# Reading an antibody interface, mutant by mutant

The target is an Smr domain-containing protein from Bacteria candidate phyla: MGRNSPESPTTADPNPHEIAALAAELGEAPELDLHEMHIDEALSALDHFINRCFLKGDEAVKIIHGRGTGKLKEAVMKYLQQQPELIAYARGSNAPGQQGGVTIAVLHSPHRA

The starting antibody Fv, numbered sequentially along each chain, is: VH: EVQLQQSGAELVKPGASVKLSCTASGFTYDFYFMHWVKQRPEQGLEWIGRIMPLIGSTKYDPKFQGKATITADTSSNSAYLQLSSLTSEDTAVYYCSRHKLGSNKHYWGQGTLVTVSA VL: DIQMTQSPSSLSASLGGKVTITCKASQDIDDGLAWYQHKPGKGPRLLIHYASYLQPGIPSRFSGSGSGRDYSFSISNLEPEDIATYYCLQYLKGGTFGGGTKLEIK

Predicted complex (target, then binder):
């Protein structure tokens, strides 16, 4: 599908995790809806969700945080960046109606080593 | 490795207040909770509440609303538990615990004994 | 609030044996459950998180299982150092400890 990623590569090779992100973006993936939540409760829910999905072997997930002031989105992205053992790749969704309000996260496999 | 050091034992009178401290070393993550837990012999462990120091938000077990106040000072990597209007029911060991989000690493302090005695 | 009912309140067992402790939540907690070991004079020690996953460094003779509202914890091949009080903790919403199980080895 000809959708540009917000991390459009300037480095040449396709990001192998971008394939998983696109599959989740265009298809079915576990979703967590955090919009309208206070940040501390949202981060607690996100942490539970990410760990559960990681342990179940889910390849990618969708996180709905909304646009708002951007504070919840920033917290979600910072959380994901701080979990390199769980999160292989993350970016904003480019799907219609989701831009700025949804983040796609690709998970590592719990048994990949 | 994260280590949590709690303040020393307290002997206090009924009706007074006390403020306990818990200081972390060796930790740099932005997203964590500091929890406080009460332990009385024969009553087991009771969760008091938590704080997310980055944003200052707190959550308490309803049993401790009005009894406990949890605060934090990010510049010193410390969290505090204040207990007010002390009674004999507040005599317990109080633990702090640091829950690092993502890795699920949990760190515990050594505990602080509070004794409320007339 | 989520209530946790832990059984039994105490156990006595032989070295090399196996014990099982249960916790029942008042509502579905989606495997948001931990098992802790607590010995006098020390802080609680996390053994198992997300119902069934051992923490690094915890011997495999400790195990957890269950889902939804009903969870179990077992220690096989009991050793003298296993004398402790064991607690479940739900951590899906705030925190709630079970009542604890005091394990003695005869």
């Amino acid at each position: 599908m000809g959708r540009n990623s917000p991390e459009s590569p300037t480095t040449a090779d396709p990001n192998p995790h971008e394939i998983a992100a696109l599959a989740a973006e265009l298809g079915e993936a576990p979703e967590l809806d955090l919009h309208e939540m206070h940040i501390d409760e949202a981060l607690s829910a996100l942490d539970h969700f990410i760990n559960r999905c990681f342990l179940k072997g889910d390849e990618a997930v969708k996180i709905i945080h909304g646009r708002g002031t951007g504070k919840l989105k920033e917290a979600v992205m910072k959380y994901l960046q701080q979990q390199p053992e769980l999160i292989a790749y993350a970016r904003g969704s480019n799907a219609p109606g989701q831009q700025g309000g949804v983040t796609i996260a690709v998970l590592h496999s719990p048994h990949r080593a | 490795e994260v280590q949590l050091q709690q303040s020393g034992a307290e002997l206090v009178k009924p009706g007074a207040s006390v403020k306990l401290s818990c200081t972390a070393s060796g930790f740099t993550y932005d997203f964590y909770f500091m929890h406080w837990v009460k332990q009385r012999p024969e009553q087991g462990l009771e969760w008091i509440g938590r704080i997310m120091p980055l944003i200052g938000s707190t959550k308490y077990d309803p049993k401790f609303q009005g009894k406990a106040t949890i605060t934090a000072d990010t510049s010193s990597n410390s969290a505090y538990l204040q207990l007010s209007s002390l009674t004999s029911e507040d005599t317990a060991v109080y633990y702090c615990s640091r829950h690092k989000l993502g890795s699920n690493k949990h760190y515990w302090g050594q505990g602080t004994l509070v004794t409320v005695s007339a | 609030d989520i209530q946790m009912t832990q059984s039994p309140s105490s156990l006595s067992a032989s070295l090399g044996g196996k014990v099982t402790i249960t916790c029942k939540a008042s509502q579905d907690i989606d495997d948001g459950l931990a098992w802790y070991q607590h010995k006098p004079g020390k802080g609680p020690r996390l053994l198992i998180h997300y119902a069934s996953y051992l923490q690094p460094g915890i011997p495999s003779r400790f195990s957890g299982s269950g889902s939804g509202r009903d969870y179990s914890f077992s220690i096989s091949n009991l050793e003298p150092e296993d004398i402790a009080t064991y607690y479940c903790l739900q951590y899906l919403k705030g925190g709630t400890f079970g009542g604890g199980t005091k394990l003695e080895i005869k």

Every structure and outcome here reflects a model's view of the interface, and none comes from a laboratory.

## CDR-H3 and neighbouring loops

Heavy-chain Phe33 rests on the target's Ser44, and heavy-chain Leu101 on its Asp47 and Tyr79. Should we prioritize heavy-chain p.Phe33Asp/p.Leu101Arg over the parent, meaning the best design so far?

Result: No, predicted binding falls steeply, and the parent stays. The model cannot place this mutant with confidence. Charges replace hydrophobic side chains, which plausibly spoils the packing, though either mutation could be responsible.

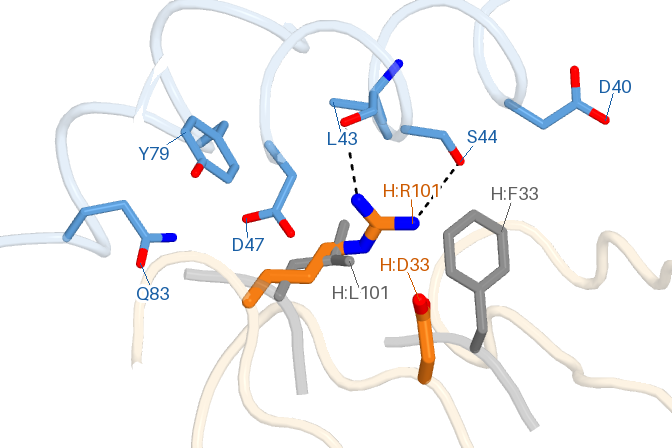
Heavy-chain p.Phe33Asp/p.Leu101Arg near target Ser44, Asp47 and Tyr79, with old side chains gray, new ones orange and target residues blue. Dashes in these pictures mark polar contacts in a single prediction; only those that persist from model to model count as bonds in the text.

Heavy-chain Thr58 has no lasting target contact, while light-chain Asp31 lies against target Arg52. Is heavy-chain p.Thr58Ala with light-chain p.Asp31Glu predicted to bind more tightly or more loosely?

Result: Much more tightly, in the model, and this mutant becomes the parent. Light-chain Glu31 adds a salt bridge to Arg52, probably through its longer reach. Heavy-chain Ala58 stays out of contact, but CDR-H1 gains contacts with target Ala75 and Gln82, so the bridge may not explain everything.

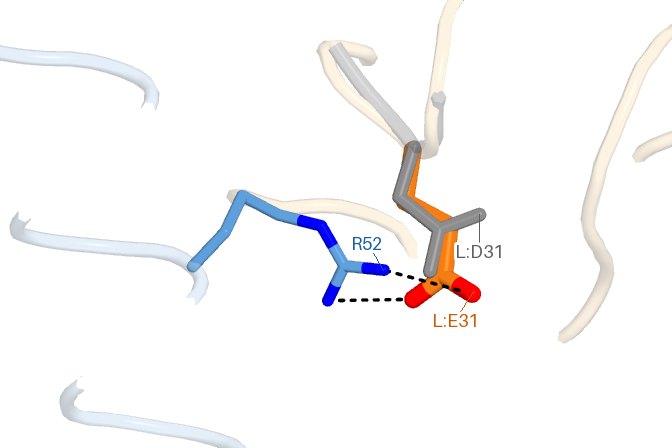
Light-chain p.Asp31Glu beside target Arg52.

The backbone of heavy-chain Gly102 hydrogen-bonds to target Asp47, and heavy-chain His106 makes no regular contact. After heavy-chain p.Gly102Ala/p.His106Ser, does predicted binding go down?

Result: No, it goes up, and both mutations are carried forward. The pose shifts: Ala102 now hydrogen-bonds through its backbone to target Asn51 and nestles against Asn51, Phe54, Leu55 and Leu86. A methyl group seems well suited to this mostly hydrophobic patch, although Ser106, still out of contact, could help indirectly.

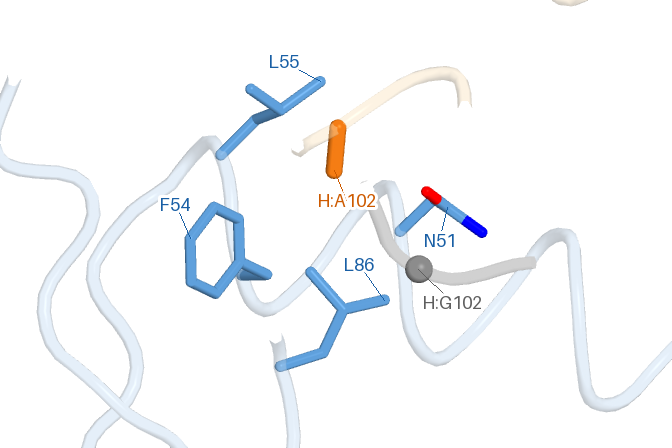
Heavy-chain p.Gly102Ala with target Asn51, Phe54, Leu55 and Leu86, the old binder laid onto the new pose.

Heavy-chain Ile55 covers target Ile39, Asp40 and Leu43, and heavy-chain Ala102 sits in the patch just described. Would you rate heavy-chain p.Ile55Phe/p.Ala102Tyr positive, negative or null for predicted affinity?

Result: Strongly negative, so we keep the parent. Phe55 retains target Leu43 but trades Ile39 and Asp40 for Ala75 and Lys78. Tyr102 reaches target Gln83 and Glu85 but loses Asn51 and Leu55. Either ring may be too bulky for its predecessor's place.

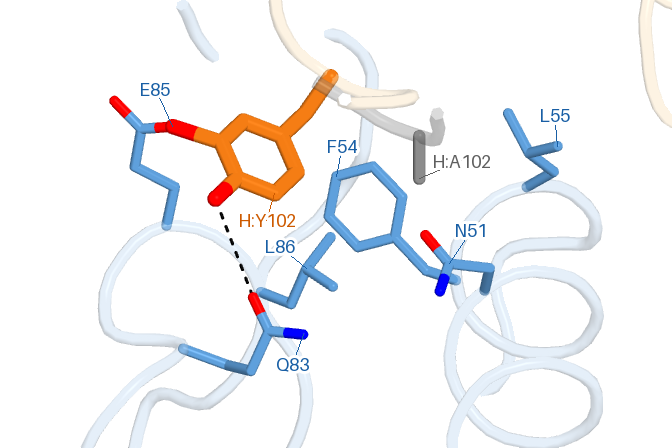
Heavy-chain p.Ala102Tyr among target Asn51, Phe54, Leu55, Gln83, Glu85 and Leu86.

## Along the target's Asp40 and His48 helix

Heavy-chain Arg50 forms a salt bridge with target Asp40 and a hydrogen bond with Ser44, while light-chain Leu92 leans on target His48. How would heavy-chain p.Arg50Ser with light-chain p.Leu92Arg change the interaction?

Result: It is predicted to weaken it greatly, and neither mutation is kept. Light-chain Arg92 still meets His48, but heavy-chain Ser50 loses hold of the target. Serine is short and uncharged, so the missing bridge is a likely cause.

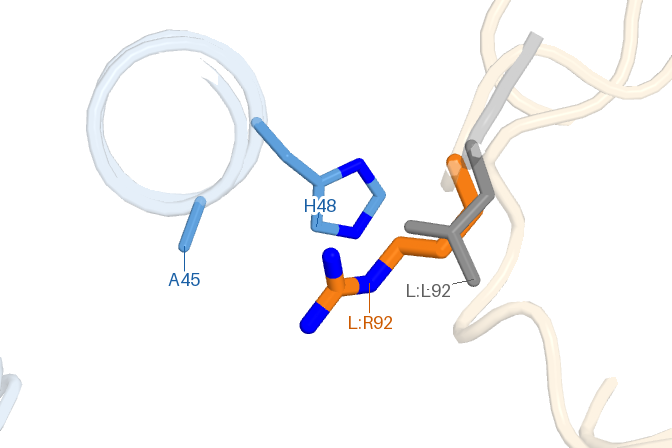
Light-chain p.Leu92Arg near target Ala45 and His48.

Heavy-chain Leu54 contacts target Lys78 and Tyr79, and light-chain Leu92 contacts His48. A colleague expects heavy-chain p.Leu54Phe with light-chain p.Leu92Pro to bind more poorly than the parent. Does the model agree?

Result: Yes, predicted binding is far poorer, and the parent stands. Heavy-chain Phe54 exchanges Tyr79 for target Leu43, and light-chain Pro92 keeps His48. Elsewhere, heavy-chain Lys100 loses a salt bridge to target Glu85. A larger ring or a stiffer backbone may disturb the fit beyond the mutated sites.

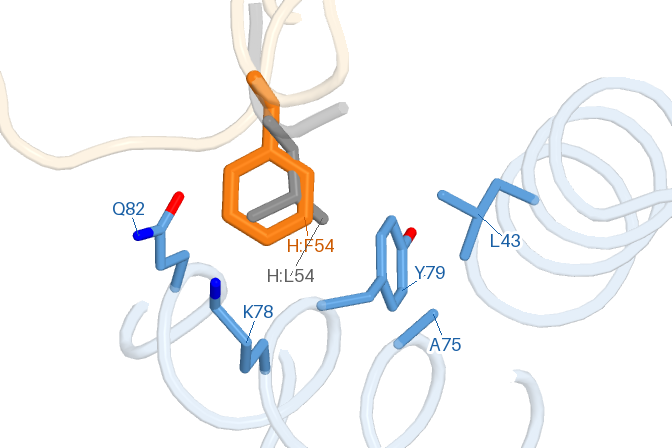
Heavy-chain p.Leu54Phe with target Leu43, Ala75, Lys78, Tyr79 and Gln82.

Heavy-chain Asp30 sits near the like charge of target Glu85, and light-chain Tyr50 spans target His48, Arg52 and Leu55. Does heavy-chain p.Asp30Glu with light-chain p.Tyr50Thr deserve priority?

Result: No, computed binding drops sharply, and we pass over it. The pose moves, heavy-chain Glu30 only grazes target Lys78 and Gln82, and light-chain Thr50 retains just Leu55. Heavy-chain Phe31 also loses its backbone hydrogen bond to Gln82. Threonine is probably too small to cover the surface the ring did.

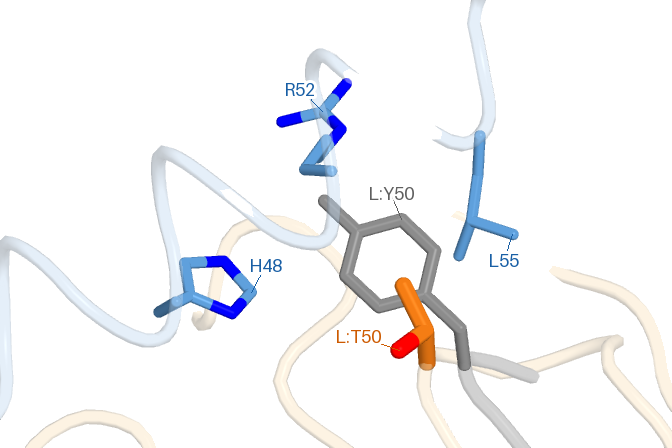
Light-chain p.Tyr50Thr opposite target His48, Arg52 and Leu55.

Heavy-chain Met52 lies on target Asp40 and Leu43, and light-chain Tyr50 on His48, Arg52 and Leu55. Should we expect tighter or looser binding from heavy-chain p.Met52Gln with light-chain p.Tyr50Phe?

Result: Far looser, by prediction, so the parent remains. Light-chain Phe50 preserves the ring's contacts and adds target Asn51, whereas heavy-chain Gln52 makes none that last. Suspicion falls on the polar amide, a poor partner for Leu43, though the lost tyrosine hydroxyl is not tested alone.

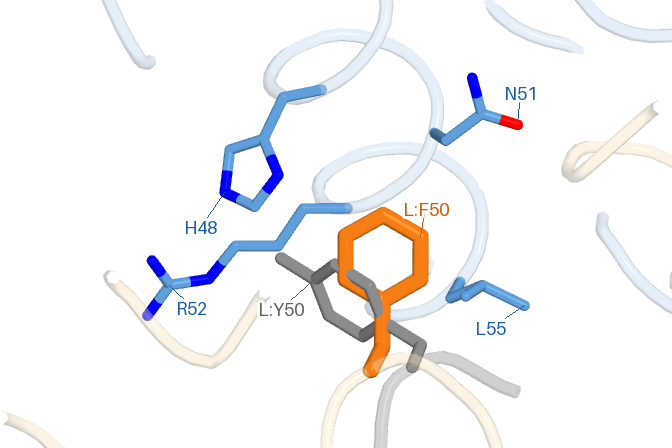
Light-chain p.Tyr50Phe against target His48, Asn51, Arg52 and Leu55.

Light-chain Asp30 hydrogen-bonds to target His48 and pairs with the charge of Arg52, both of which light-chain Tyr50 also touches. Does modelled binding decline with light-chain p.Asp30Arg/p.Tyr50Asp?

Result: Yes, severely, and the mutant is dropped. No reliable pose emerges. Arg30 would put a positive charge near target Arg52, and Asp50 removes a broad packing surface, so either could be at fault.

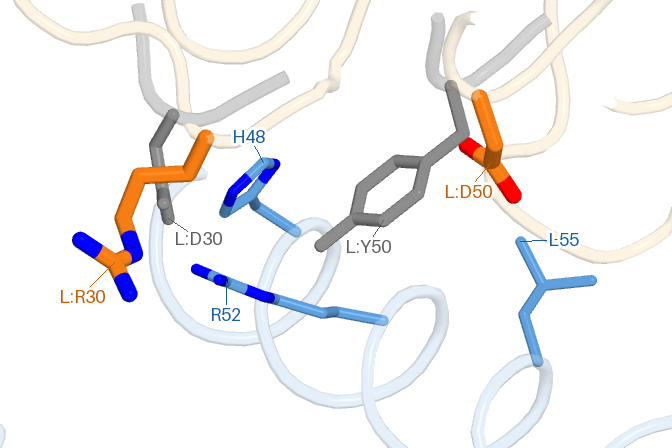
Light-chain p.Asp30Arg/p.Tyr50Asp laid onto the parent's pose, with target His48, Arg52 and Leu55.

## CDR-H2 facing the target's Asp40

Heavy-chain Met52 still rests on target Asp40 and Leu43. Is heavy-chain p.Met52Ile, on its own, positive, negative or null for predicted affinity?

Result: Positive, and this mutant is the new parent. Ile52 touches the same residues, so the contacts do not explain the gain. Perhaps a branched, less flexible side chain fits at lower cost while staying hydrophobic, unlike the earlier glutamine.

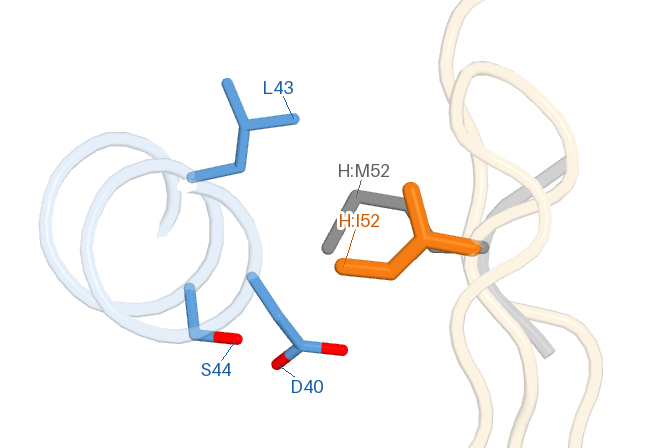
Heavy-chain p.Met52Ile beside target Asp40, Leu43 and Ser44.

Heavy-chain Arg50 holds target Asp40 by charge and Ser44 by a hydrogen bond. What would heavy-chain p.Arg50Asn do to the interaction?

Result: It would weaken it greatly, the model says, so arginine stays. Asn50 makes no stable contact, and heavy-chain Ser57 stops packing against Asp40. This time the mutation acts alone. As with serine, a short, neutral side chain apparently cannot replace arginine's reach and charge.

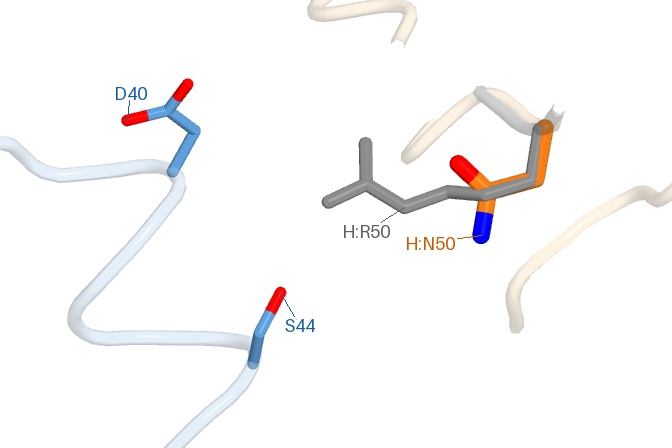
Heavy-chain p.Arg50Asn with target Asp40 and Ser44.

## The aromatic residues of CDR-H1 and CDR-L2

Heavy-chain Phe31 contacts target Leu43, Asp47, Tyr79 and Gln83, and its backbone hydrogen-bonds to that of Gln82. Light-chain Tyr50 now covers target His48, Asn51, Arg52 and Leu55. Is it true that heavy-chain p.Phe31Gln with light-chain p.Tyr50Ile is predicted to bind more poorly?

Result: Yes, much more poorly, and the parent is unchanged. Heavy-chain Gln31 has no persistent contact. Light-chain Ile50 loses His48, and light-chain Asp30 loosens its grip on that histidine too. Both sites probably benefit from a broad, flat ring.

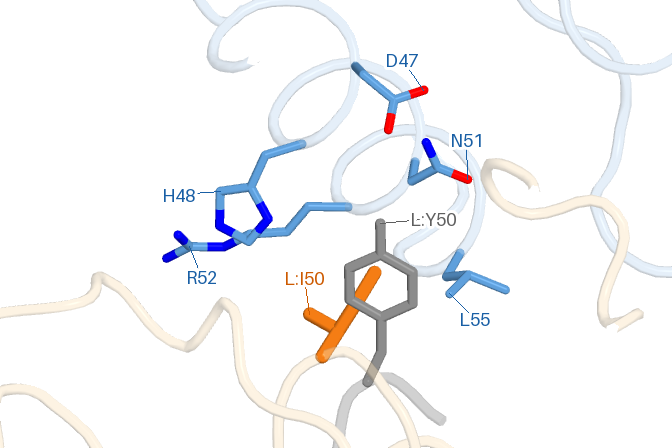
Light-chain p.Tyr50Ile near target Asp47, His48, Asn51, Arg52 and Leu55.

Start again from heavy-chain Phe31, between target Leu43 and Tyr79, and light-chain Tyr50, stretching from His48 to Leu55. Would you put heavy-chain p.Phe31Tyr with light-chain p.Tyr50Asn high on the list to make?

Result: It belongs low, since predicted binding falls a long way. Heavy-chain Tyr31 merely brushes target Gln82, and light-chain Asn50 keeps only Leu55. A ring alone may not suffice at heavy-chain position 31: the hydroxyl could be hard to accommodate, or the light-chain mutation could unseat it.

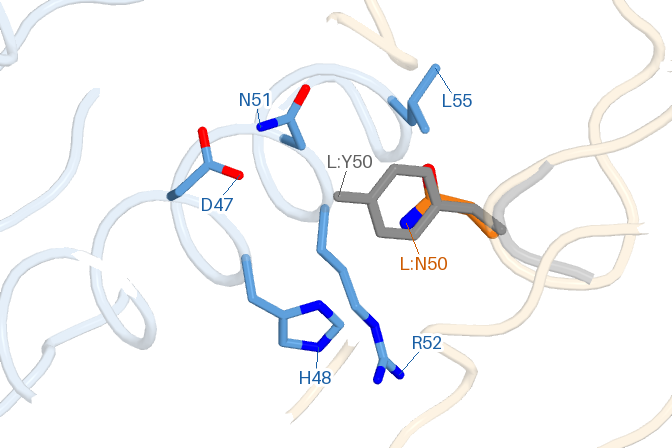
Light-chain p.Tyr50Asn facing target Asp47, His48, Asn51, Arg52 and Leu55.

Heavy-chain Phe31 has those same contacts, and heavy-chain Lys59 lies against target Asp40. Is heavy-chain p.Phe31His/p.Lys59Arg expected to bind more tightly or more loosely?

Result: More loosely, in the prediction, though the loss is milder and the parent stays. His31 keeps target Tyr79 and the Gln82 backbone bond but gives up Leu43, Asp47 and Gln83. Arg59 gains a salt bridge to Asp40, which seemingly cannot make up for a smaller, more polar ring.

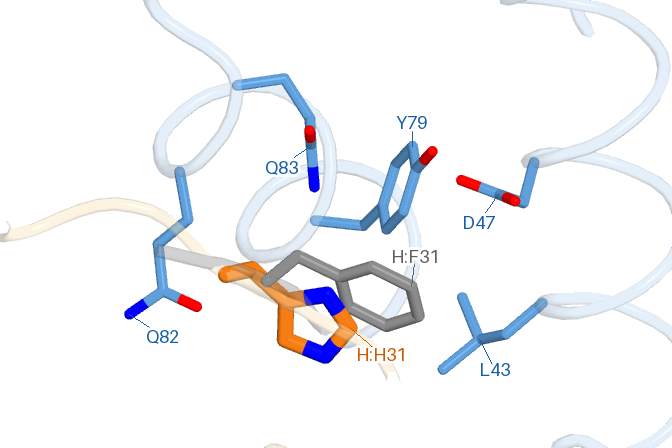
Heavy-chain p.Phe31His among target Leu43, Asp47, Tyr79, Gln82 and Gln83.

Recall that heavy-chain Phe31 touches target Leu43 and Tyr79, and light-chain Tyr50 lies across Arg52. Will computed binding go down after heavy-chain p.Phe31Ile with light-chain p.Tyr50Arg?

Result: Yes, heavily, and neither mutation is retained. The model finds no convincing placement. Isoleucine is hydrophobic but lacks the ring's shape, and the new arginine may repel target Arg52. Their effects cannot be separated.

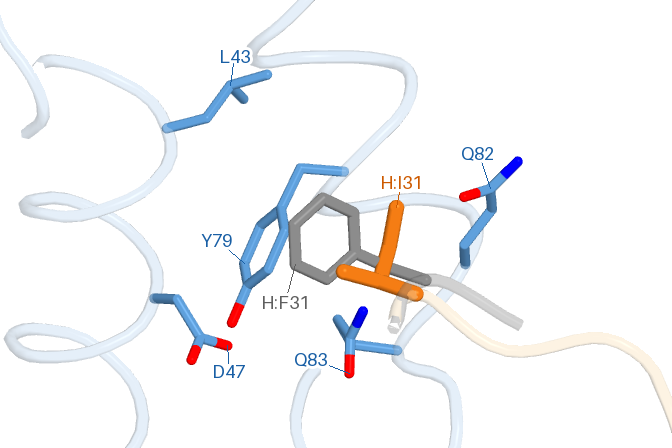
Heavy-chain p.Phe31Ile with target Leu43, Asp47, Tyr79, Gln82 and Gln83.

Heavy-chain Phe33 lies on target Ser44 and Asp47. Light-chain Tyr53 contacts target Leu55 and Arg112 and hydrogen-bonds to the Leu55 backbone. How do you rate heavy-chain p.Phe33Arg with light-chain p.Tyr53Ile for predicted affinity?

Result: Very negative, so the parent holds. The pose is too uncertain to read contacts from. Mutants with either charge at heavy-chain position 33 have now fared badly, suggesting a preference for neutral packing, though each carries another mutation.

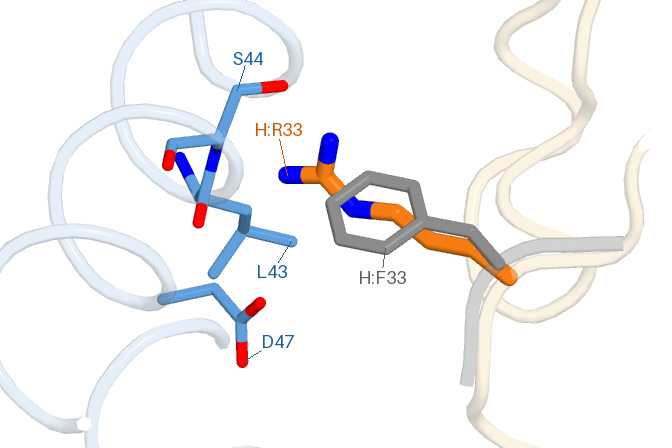
Heavy-chain p.Phe33Arg laid onto the parent's pose, with target Leu43, Ser44 and Asp47.

## Around the target's Leu55

Heavy-chain Leu54 now touches only target Lys78, while heavy-chain Ala102 sits against target Asn51, Phe54, Leu55 and Leu86. How would heavy-chain p.Leu54Phe/p.Ala102Gly affect the interaction?

Result: The model predicts a much weaker one, and we keep the parent. The new phenylalanine still meets Lys78, but Gly102 no longer holds the target. This fits the idea that glycine underfills the patch and tyrosine overfills it. However, p.Leu54Phe also appears in an earlier poor mutant and may share the blame.

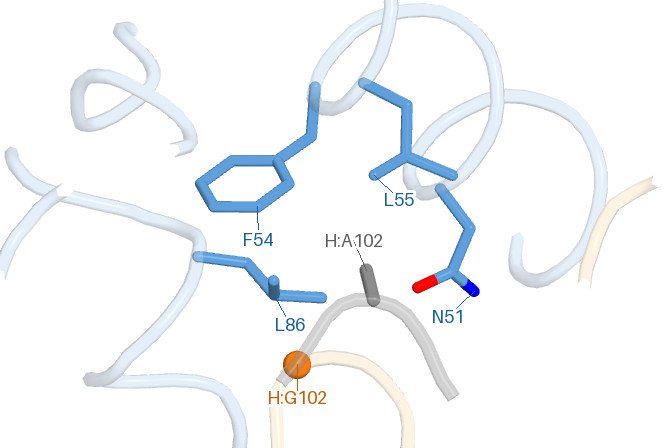
Heavy-chain p.Ala102Gly beside target Asn51, Phe54, Leu55 and Leu86.

Heavy-chain Asp30 only skims target Gln82 and Pro84, and light-chain Tyr53 engages target Leu55 and Arg112. Our colleague expects poorer binding from heavy-chain p.Asp30Phe with light-chain p.Tyr53Phe. Is that the prediction?

Result: Yes, predicted binding is weaker, and the parent stays. Heavy-chain Phe30 settles on Pro84. Light-chain Phe53 keeps its packing with Leu55 but loses the hydrogen bond and Arg112. The tyrosine hydroxyl probably matters, and the earlier isoleucine lacks it too.

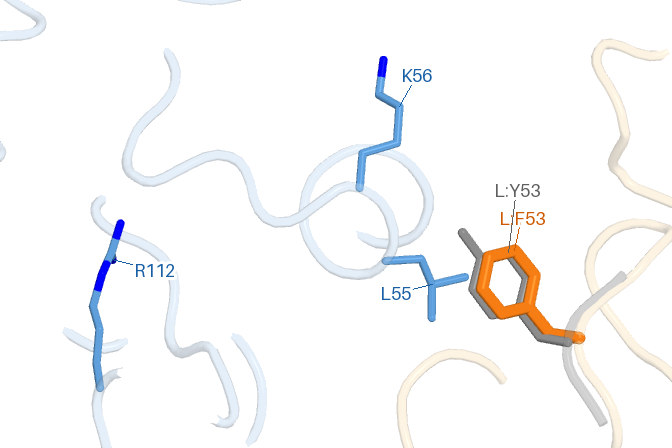
Light-chain p.Tyr53Phe near target Leu55, Lys56 and Arg112.

## The whole interface

The best design carries heavy-chain p.Met52Ile/p.Thr58Ala/p.Gly102Ala/p.His106Ser and light-chain p.Asp31Glu. It has a confidently modelled interface and is predicted to bind far better than the start.

Its sequence is: VH: EVQLQQSGAELVKPGASVKLSCTASGFTYDFYFMHWVKQRPEQGLEWIGRIIPLIGSAKYDPKFQGKATITADTSSNSAYLQLSSLTSEDTAVYYCSRHKLASNKSYWGQGTLVTVSA VL: DIQMTQSPSSLSASLGGKVTITCKASQDIDEGLAWYQHKPGKGPRLLIHYASYLQPGIPSRFSGSGSGRDYSFSISNLEPEDIATYYCLQYLKGGTFGGGTKLEIK

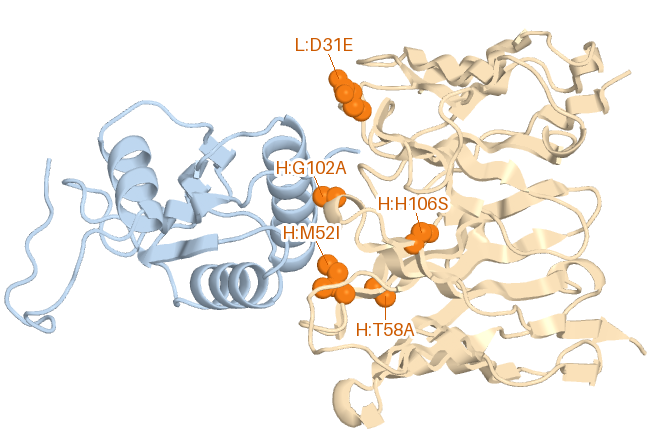
The final complex, with the target pale blue, the binder pale orange and side chains that differ from the start as orange spheres.

So what does this target want? The predictions favor charges matched to its own: heavy-chain Arg50 at target Asp40, heavy-chain Lys100 and Lys105 at Glu85, and acidic light-chain Asp30 and Glu31 around His48 and Arg52.

They also favor hydrophobic side chains of the proper size. On the heavy chain, that means isoleucines at 52 and 55 over target Asp40 and Leu43, phenylalanine at 31 against Leu43 and Tyr79, phenylalanine at 33 over Ser44 and Asp47, and a small alanine at 102 against target Phe54, Leu55 and Leu86. On the light chain, it means a ring at 50 across target His48 to Leu55, and tyrosine at 53 to bond with the Leu55 backbone.

They disfavor replacing these packing residues with polar or charged ones, adding rings at heavy-chain 54, 55 or 102, shortening heavy-chain Arg50, and bringing positive charge toward target Arg52. Only the mutations at heavy-chain 50 and 52 are tested singly, so the other preferences are inferences from paired mutations and modelled contacts.